The binder covers an exposed β-strand of a Roadblock/LC7 domain-containing protein from Betaproteobacteria, along with parts of the neighbouring helices and loops. It is a 63-residue minibinder that pairs its first strand with the target's strand and lays a helix alongside. All structures and binding effects described here are computed, not measured.

Target sequence: MSAAQLVENAKAQGVILALSPDGTITATGEQSVVDGWLPIIRDNKSGILRALQRERRRTKTLAMLGDDPRLRYAVVVDDASTDPVAVAVGIREVATFELEIPLKYYDALVLLELLEQHSAGVGGDA

Starting binder: NEIYIWVRFLPGKVIILIKVGEEVEVIEEKMEGDFFDSFLKMLKKYLNLAIEIRKEYLKRVSQ

Folding the sequences together gives this model.
């Protein structure tokens, strides 16, 4: 079972998994259910962390679009020195993307130029 | 109806997950030749696909 599926399964059972400011996983919910999840979280810690970080980046792109209605797209990169580089992209009224790009090929300016070209034709709602 | 696309560039291949609402499709494509050119082609392809899926959805709900 993928780490993203584990996060969704926990949520379906009333356990919210979240990132703390220090980068650890927090589990919130009814104590008996949380206790049952602790071994699963411990055994899948790195995968769950990556899934929560992906969701945080996606949420941040959506928040940026919500805060400024003139933006056609938003890009979030937590750390451009990792390999691969994880890049979240939100494109207004289209989709959200998560890109995992090998560090030696990552070029922020090329990515932004591509997004400008493909987001320019995104109009309002029909 | 949120469209989510997760693109993972790996040695010699790209794995694409496309989620439209509750429906998920996973595609694996080989990458040959210059990586940068292949990266741009794949990104453009899946950006265009997302735009087409959104246009079709909007057309349907406007009827």
């Amino acid at each position: 079972m993928s780490a993203a599926q584990l996060v969704e399964n926990a949520k379906a059972q009333g356990v919210i998994l979240a990132l703390s400011p220090d980068g650890t996983i927090t589990a919130t919910g009814e104590q008996s259910v949380v206790d049952g999840w602790l071994p699963i979280i411990r055994d899948n810690k790195s995968g769950i962390l990556r899934a929560l970080q992906r969701e945080r980046r996606r949420t941040k792109t959506l928040a940026m679009l919500g805060d400024d209605p003139r933006l056609r797209y938003a890009v979030v990169v937590d750390d451009a020195s990792t390999d691969p580089v994880a890049v979240a992209v939100g494109i207004r009224e289209v989709a959200t993307f998560e890109l995992e790009i090998p560090l030696k090929y990552y070029d922020a300016l090329v990515l932004l130029e591509l997004l400008e070209q493909h987001s320019a034709g995104v109009g309002g709602d029909a | 109806n949120e469209i989510y696309i997760w693109v993972r560039f790996l040695p010699g291949k790209v794995i694409i997950l496309i989620k439209v609402g509750e429906e998920v499709e996973v595609i694996e494509e080989k990458m040959e030749g210059d990586f940068f050119d292949s990266f741009l082609k794949m990104l453009k392809k899946y950006l265009n696909l997302a735009i087409e899926i959104r246009k079709e959805y909007l057309k349907r709900v406007s009827q």

Each mutant is made from the best design so far, initially the starting binder, and every substitution is in the binder.

## Mutant 1: F9R

Is the F9R mutant predicted to outperform the starting design at binding?

Result: No, it is predicted to underperform by a wide margin. Binder Phe9, on the first strand, forms a backbone hydrogen bond with target Glu100 and rests against target Pro102. With arginine there, the binder cannot be placed reliably. A flexible, charged side chain probably replaces the ring poorly against proline. Phe9 stays.

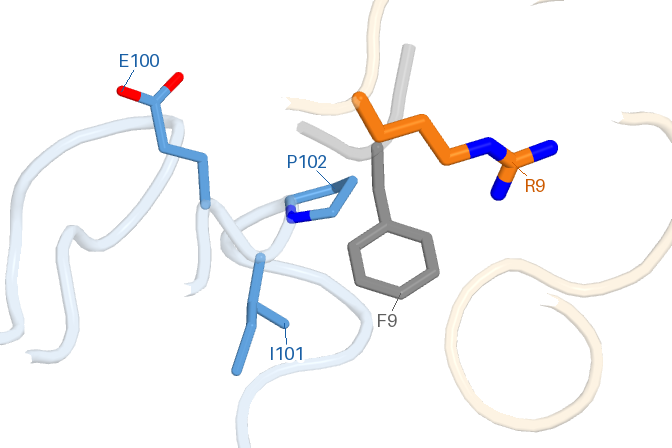
F9R, with the old side chain in gray, the new one in orange, and target Glu100, Ile101 and Pro102 in blue. The close-ups each come from a single predicted structure, whose polar contacts are dashed; the text follows the consensus of the predictions, so the two can differ.

## Mutant 2: I5M and R54H

How do I5M and R54H together change affinity for the target?

Result: They sharply lower predicted affinity. Binder Ile5 pairs with the target strand and touches its Phe97, while the binder's helical Arg54 hydrogen-bonds to the backbone of target Glu93. The mutant has no dependable modelled complex, and the two effects cannot be separated. Neither substitution is kept.

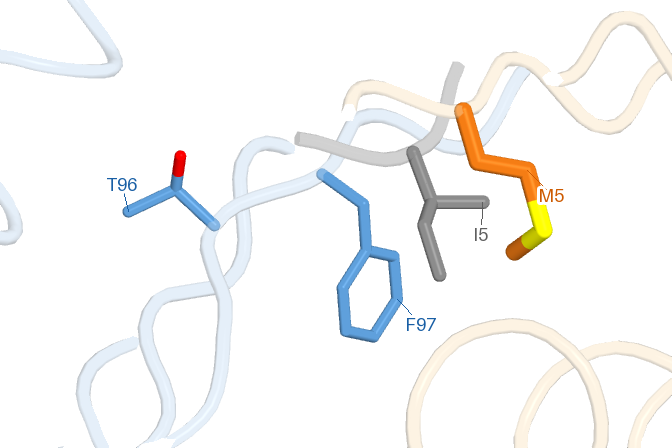
I5M beside target Thr96 and Phe97.

## Mutant 3: L43K

Can you say whether the binder attaches better after L43K?

Result: No, it is predicted to attach less well. Leu43, on the binder's helix, sits against target Leu99 and Leu114. Lysine meets target Phe97 instead, and the binder shifts, rearranging nearby contacts. The likely cause is the cost of placing a charge among nonpolar side chains. Leu43 stays.

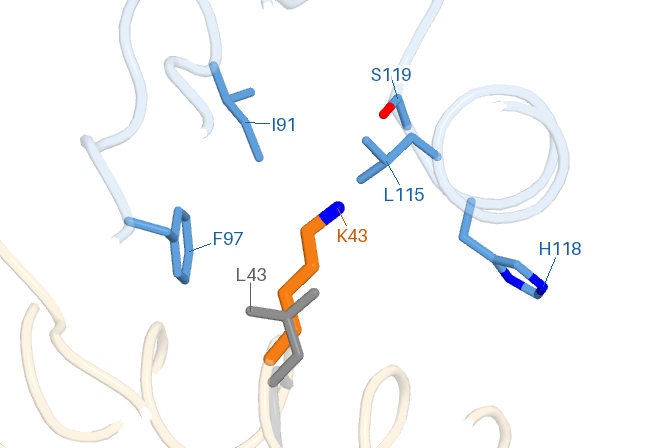
L43K, with the old binder laid onto the new pose, near target Ile91, Phe97, Leu115 and His118.

## Mutant 4: F35V

Does the F35V mutant outperform the best design so far at binding?

Result: No, it underperforms in the prediction. Phe35, in a binder loop, touches target Pro102 and Tyr105, whereas valine reaches only Tyr105. The smaller side chain seems to give up contact without supplying anything in return, and it is not kept.

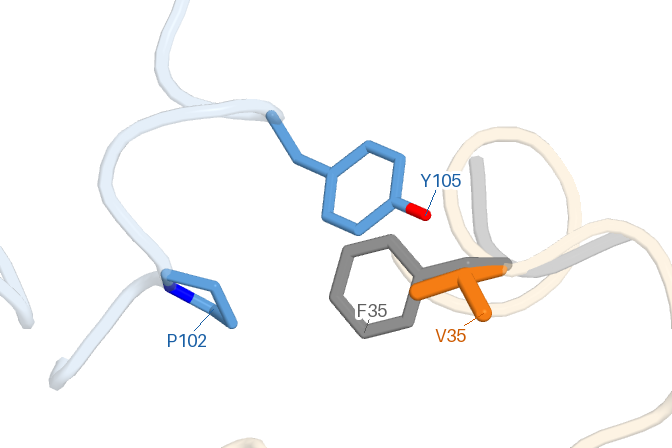
F35V beside target Pro102 and Tyr105.

## Mutant 5: R54V

How does R54V change affinity for the target?

Result: It greatly lowers predicted affinity. Binder Arg54 lies along target Glu93 and Val94 and hydrogen-bonds to the Glu93 backbone. The valine mutant finds no convincing binding position, plausibly because its short side chain can neither reach as far nor donate that bond. Arg54 stays.

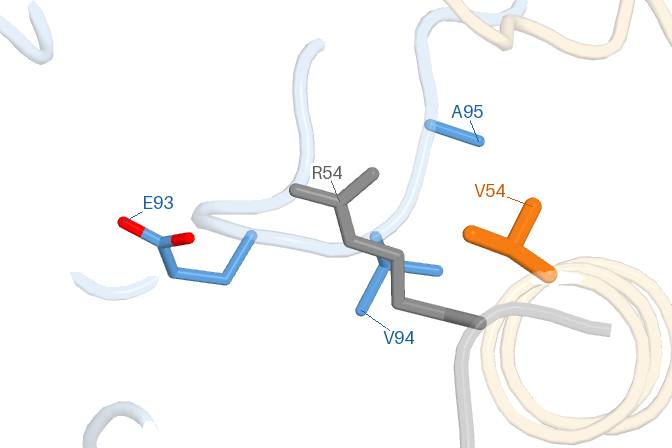
R54V, laid onto the earlier design's pose, with target Glu93, Val94 and Ala95.

## Mutant 6: R8H

After R8H, does the binder attach to the target better than before?

Result: No, it is expected to attach far less well. Arg8, on the binder's first strand, forms a salt bridge with target Glu100. Histidine is shorter and mostly neutral, which may suit this acidic neighbour poorly, although the mutant's placement is too uncertain to show its contacts. Arg8 stays.

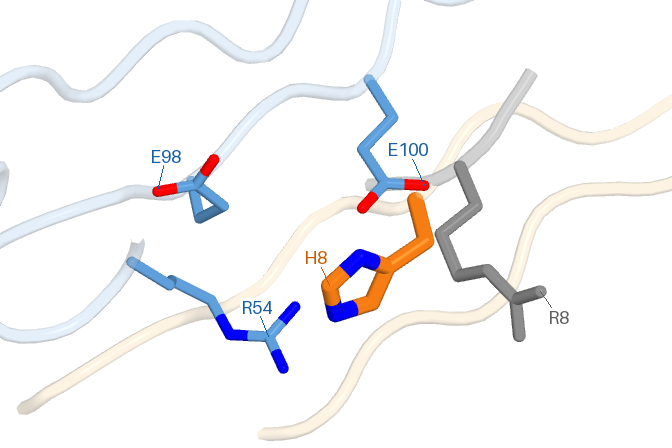
R8H near target Arg54, Glu98 and Glu100.

## Mutant 7: I5L

Does the I5L mutant outperform the best design so far at binding?

Result: Yes, it is predicted to outperform it. Like isoleucine, leucine makes backbone hydrogen bonds with target Thr96 and Glu98 and touches target Phe97. Elsewhere, binder Phe9 loses contact with target Pro102. These contacts do not explain the gain, though leucine's different branching may fit better. I5L is carried forward.

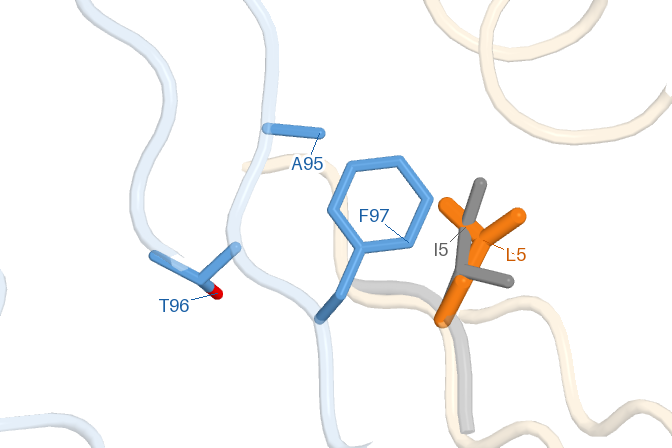
I5L beside target Ala95, Thr96 and Phe97.

## Mutant 8: Y46V

How does Y46V change affinity for the target?

Result: It greatly raises predicted affinity. Tyr46, on the binder's helix, only grazes target Phe97, whereas valine settles against the ring. Binder Phe9 gains contact with target Ile101 and Pro102, and binder Phe36 with target Tyr105, although binder Leu40 and Ile51 lose contact with target Leu114 and Val94, respectively. A compact side chain may let the surfaces close together more neatly. Y46V is carried forward with I5L.

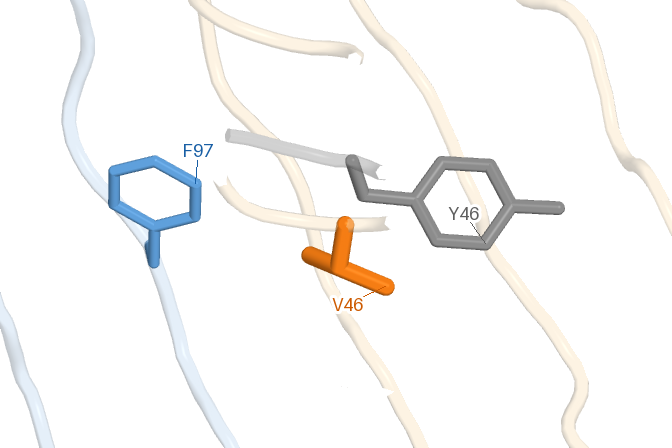
Y46V beside target Phe97.

## Mutant 9: F9H and F39L

Can you say whether the binder attaches better after F9H and F39L?

Result: No, its predicted attachment is far weaker. Binder Phe9 touches target Ile101 and Pro102, while the binder's helical Phe39 touches target Ile101 and Tyr105. No trustworthy complex emerges for the mutant. A more polar ring and a smaller side chain may cover this patch poorly, but neither can be blamed alone. Both phenylalanines stay.

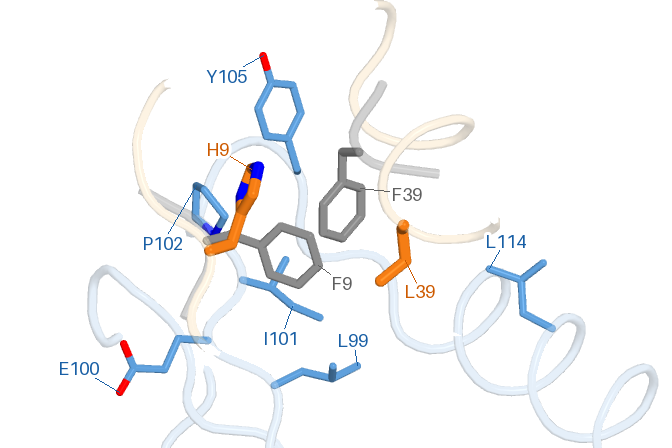
F9H and F39L among target Leu99, Ile101, Pro102 and Tyr105.

## Mutant 10: A50F

Does the A50F mutant outperform the best design so far at binding?

Result: No, it is predicted to underperform badly. Ala50, on the binder's helix, already reaches target Phe97 with just a methyl group. Phenylalanine leaves the binding arrangement unresolved, probably because its ring has too little room. Ala50 stays.

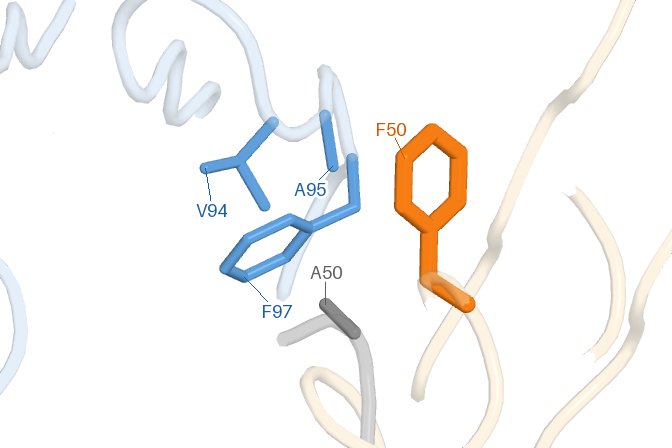
A50F near target Val94, Ala95 and Phe97.

## Mutant 11: V7M

How does V7M change affinity for the target?

Result: Predicted affinity falls steeply. Binder Val7 makes backbone hydrogen bonds with target Glu98 and Glu100 and nestles against target Leu99. The mutant cannot be positioned with confidence. Methionine is longer and favors strands less than valine does, so it may disturb the pairing. Val7 stays.

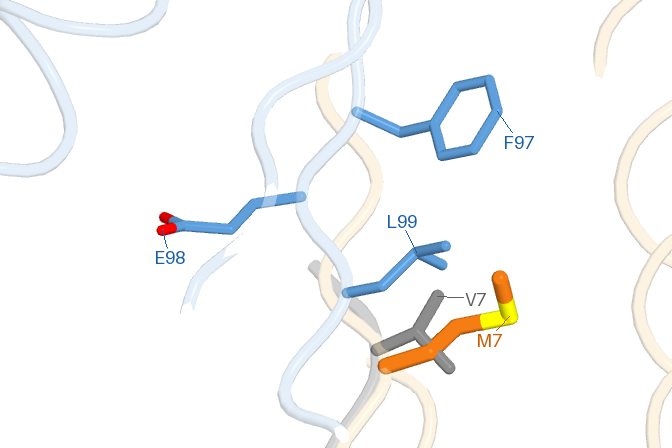
V7M beside target Phe97, Glu98 and Leu99.

## Mutant 12: R8G and R54A

After R8G and R54A, does the binder attach better than before?

Result: No, it is expected to attach much less well. Binder Arg8 touches target Glu100, and binder Arg54 now hydrogen-bonds to the backbone of target Glu93 and Val94. Without these long side chains, no reliable complex is predicted. Glycine may also loosen the strand, but the individual effects are unknown. Both arginines stay.

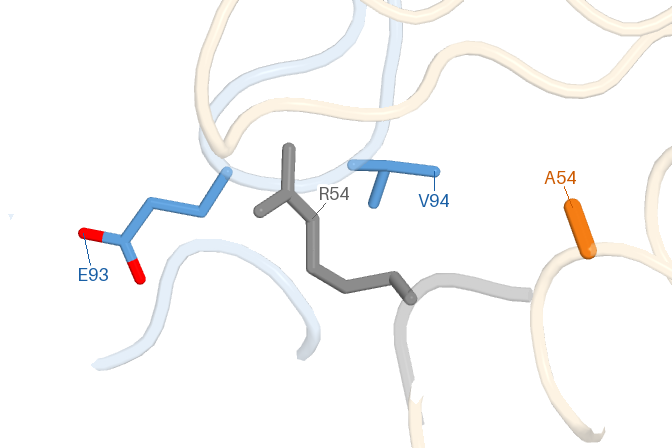
R54A, laid onto the earlier design's pose, with target Glu93 and Val94.

## Mutant 13: L5K and R54E

Does the mutant with L5K and R54E outperform the best design so far?

Result: No, its predicted binding is far poorer, and its position on the target is uncertain. Lysine introduces a charge where binder Leu5 meets target Phe97, and the glutamate side chain cannot donate the hydrogen bonds that binder Arg54 gives the target backbone. Either or both could be responsible, and neither is kept.

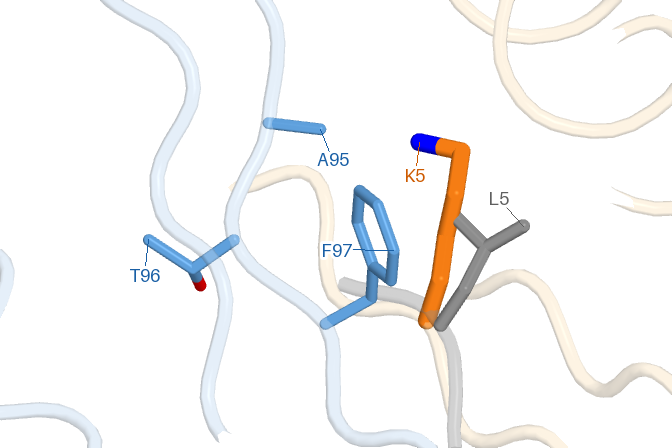
L5K beside target Ala95, Thr96 and Phe97.

## Mutant 14: F35N and F36M

How do F35N and F36M together change affinity for the target?

Result: They raise predicted affinity. Both phenylalanines, where the binder's loop enters its helix, touch target Tyr105. In the mutant, Met36 keeps that contact, while Asn35 forms a backbone hydrogen bond to the tyrosine. Binder Asp34 also hydrogen-bonds to it and gains a salt bridge with target Lys104, and binder Leu40 reaches target Val110. The new polar contacts may supply the compensation that F35V lacks. Both substitutions are carried forward.

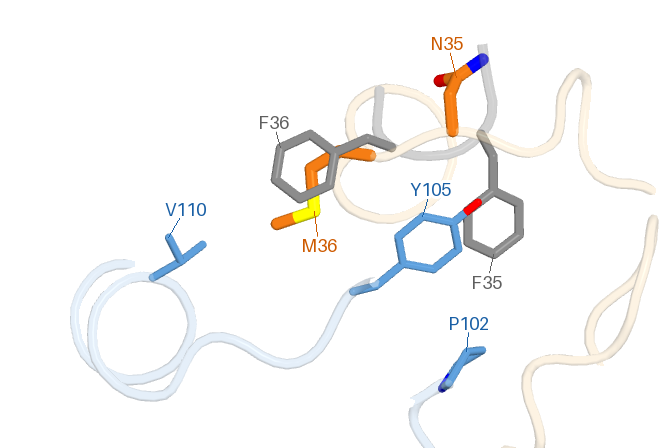
F35N and F36M near target Pro102, Tyr105 and Val110.

## Mutant 15: M36F

Can you say whether the binder attaches better after M36F?

Result: No, predicted attachment is about as before. Phenylalanine keeps methionine's contact with target Tyr105 and adds target Val110, while binder Leu40 moves from Val110 to target Leu114. Since undoing F36M matters so little, F35N probably accounts for the preceding gain. Met36 stays.

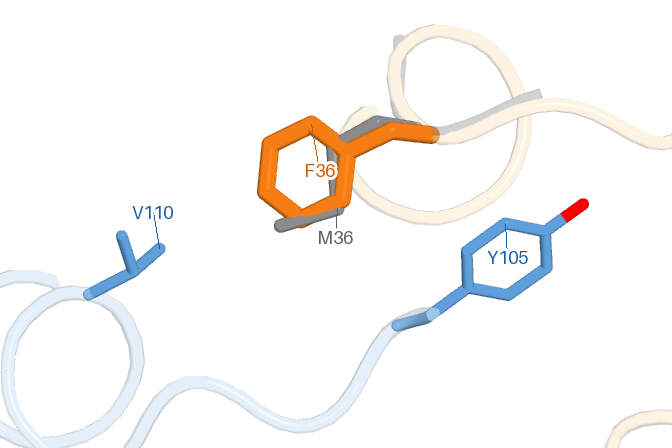
M36F beside target Tyr105 and Val110.

## Mutant 16: I3A and R54E

Does the mutant with I3A and R54E outperform the best design so far?

Result: No, it is predicted to bind far less well. Binder Ala3 keeps the backbone pairing with target Thr96 but loses isoleucine's contact with target Ala95. Binder Glu54 still lies against target Glu93 and Val94, without arginine's hydrogen bonds. The outcome fits the other replacements of binder Arg54, though I3A may contribute. Neither is kept.

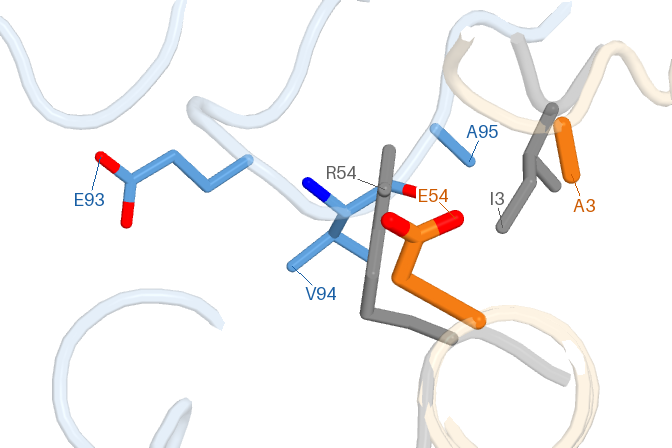
I3A and R54E near target Glu93, Val94 and Ala95.

## Mutant 17: K44A

How does K44A change affinity for the target?

Result: It leaves predicted affinity about unchanged. Lys44, on the binder's helix, touches target Leu114. Alanine only brushes target His118, but binder Leu47 picks up contact with Leu114. The lysine appears dispensable, yet removing it brings no advantage, so it stays.

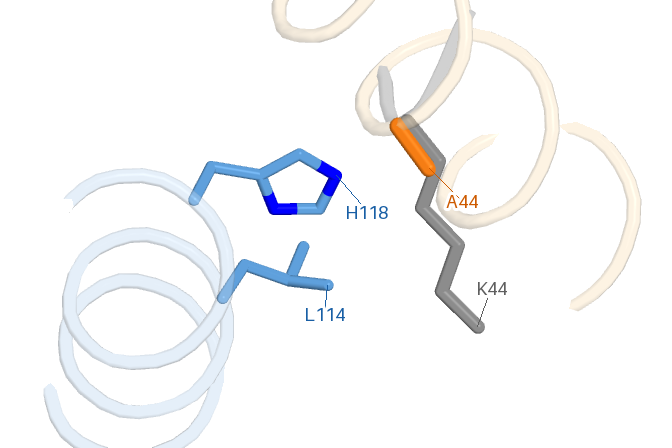
K44A near target Leu114 and His118.

## Mutant 18: L5I and W6R

After L5I and W6R, does the binder attach better than before?

Result: No, it is expected to attach about as well. Binder Ile5 keeps leucine's contacts. Binder Trp6 lies against target Arg54 and Glu98 and hydrogen-bonds to target Glu100. In the mutant, binder Arg6 and Arg8 both form salt bridges with Glu100, but Arg6 sits near the like charge of target Arg54. Gains and losses may cancel, including any cost of undoing I5L. Neither substitution is kept.

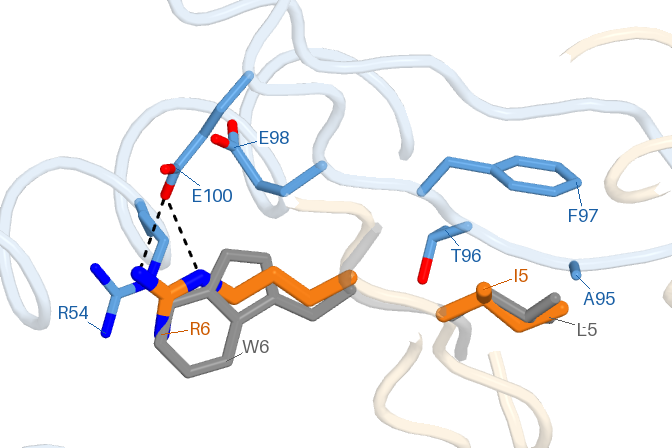
L5I and W6R with target Arg54, Phe97, Glu98 and Glu100.

## What the target wants from a binder

The best design overall is mutant 14, which carries I5L, F35N, F36M and Y46V. It is predicted to bind far better than the starting design, with a confidently modelled interface.

Final binder: NEIYLWVRFLPGKVIILIKVGEEVEVIEEKMEGDNMDSFLKMLKKVLNLAIEIRKEYLKRVSQ

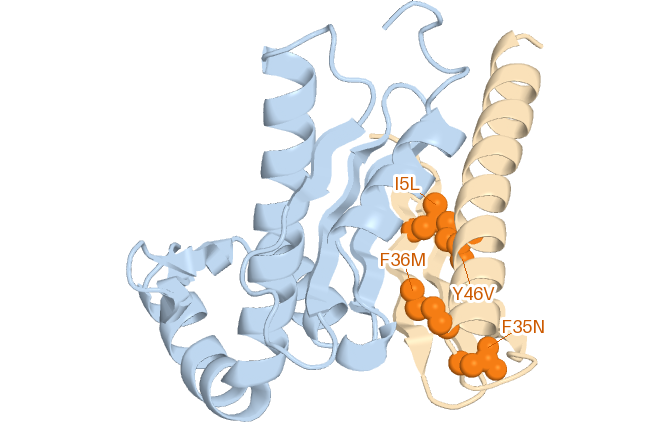
The whole final complex, with the target in pale blue, the binder in pale orange and the side chains that differ from the start as orange spheres.

The predictions favor a binder strand whose positions 3, 5, 7 and 9 pair with the backbone of target Thr96, Glu98 and Glu100. Its nonpolar side chains, Ile3, Leu5, Val7 and Phe9, cover target Ala95, Phe97, Leu99 and Pro102. On the strand's other face, binder Arg8 is preferred to histidine beside target Glu100.

On the binder's helix, they favor compact Val46 and Ala50 against target Phe97, nonpolar Leu43 against target Leu114, and Arg54 donating hydrogen bonds to the backbone of target Glu93 and Val94. In the preceding loop, binder Asp34 and Asn35 suit target Lys104 and Tyr105. There is more freedom at binder position 36, which accepts methionine or phenylalanine, and at 44, which accepts lysine or alanine.

The predictions argue against a positive charge at binder position 9 or 43, bulkier side chains at 7, 46 or 50, valine at 35, and replacing the arginine at 54.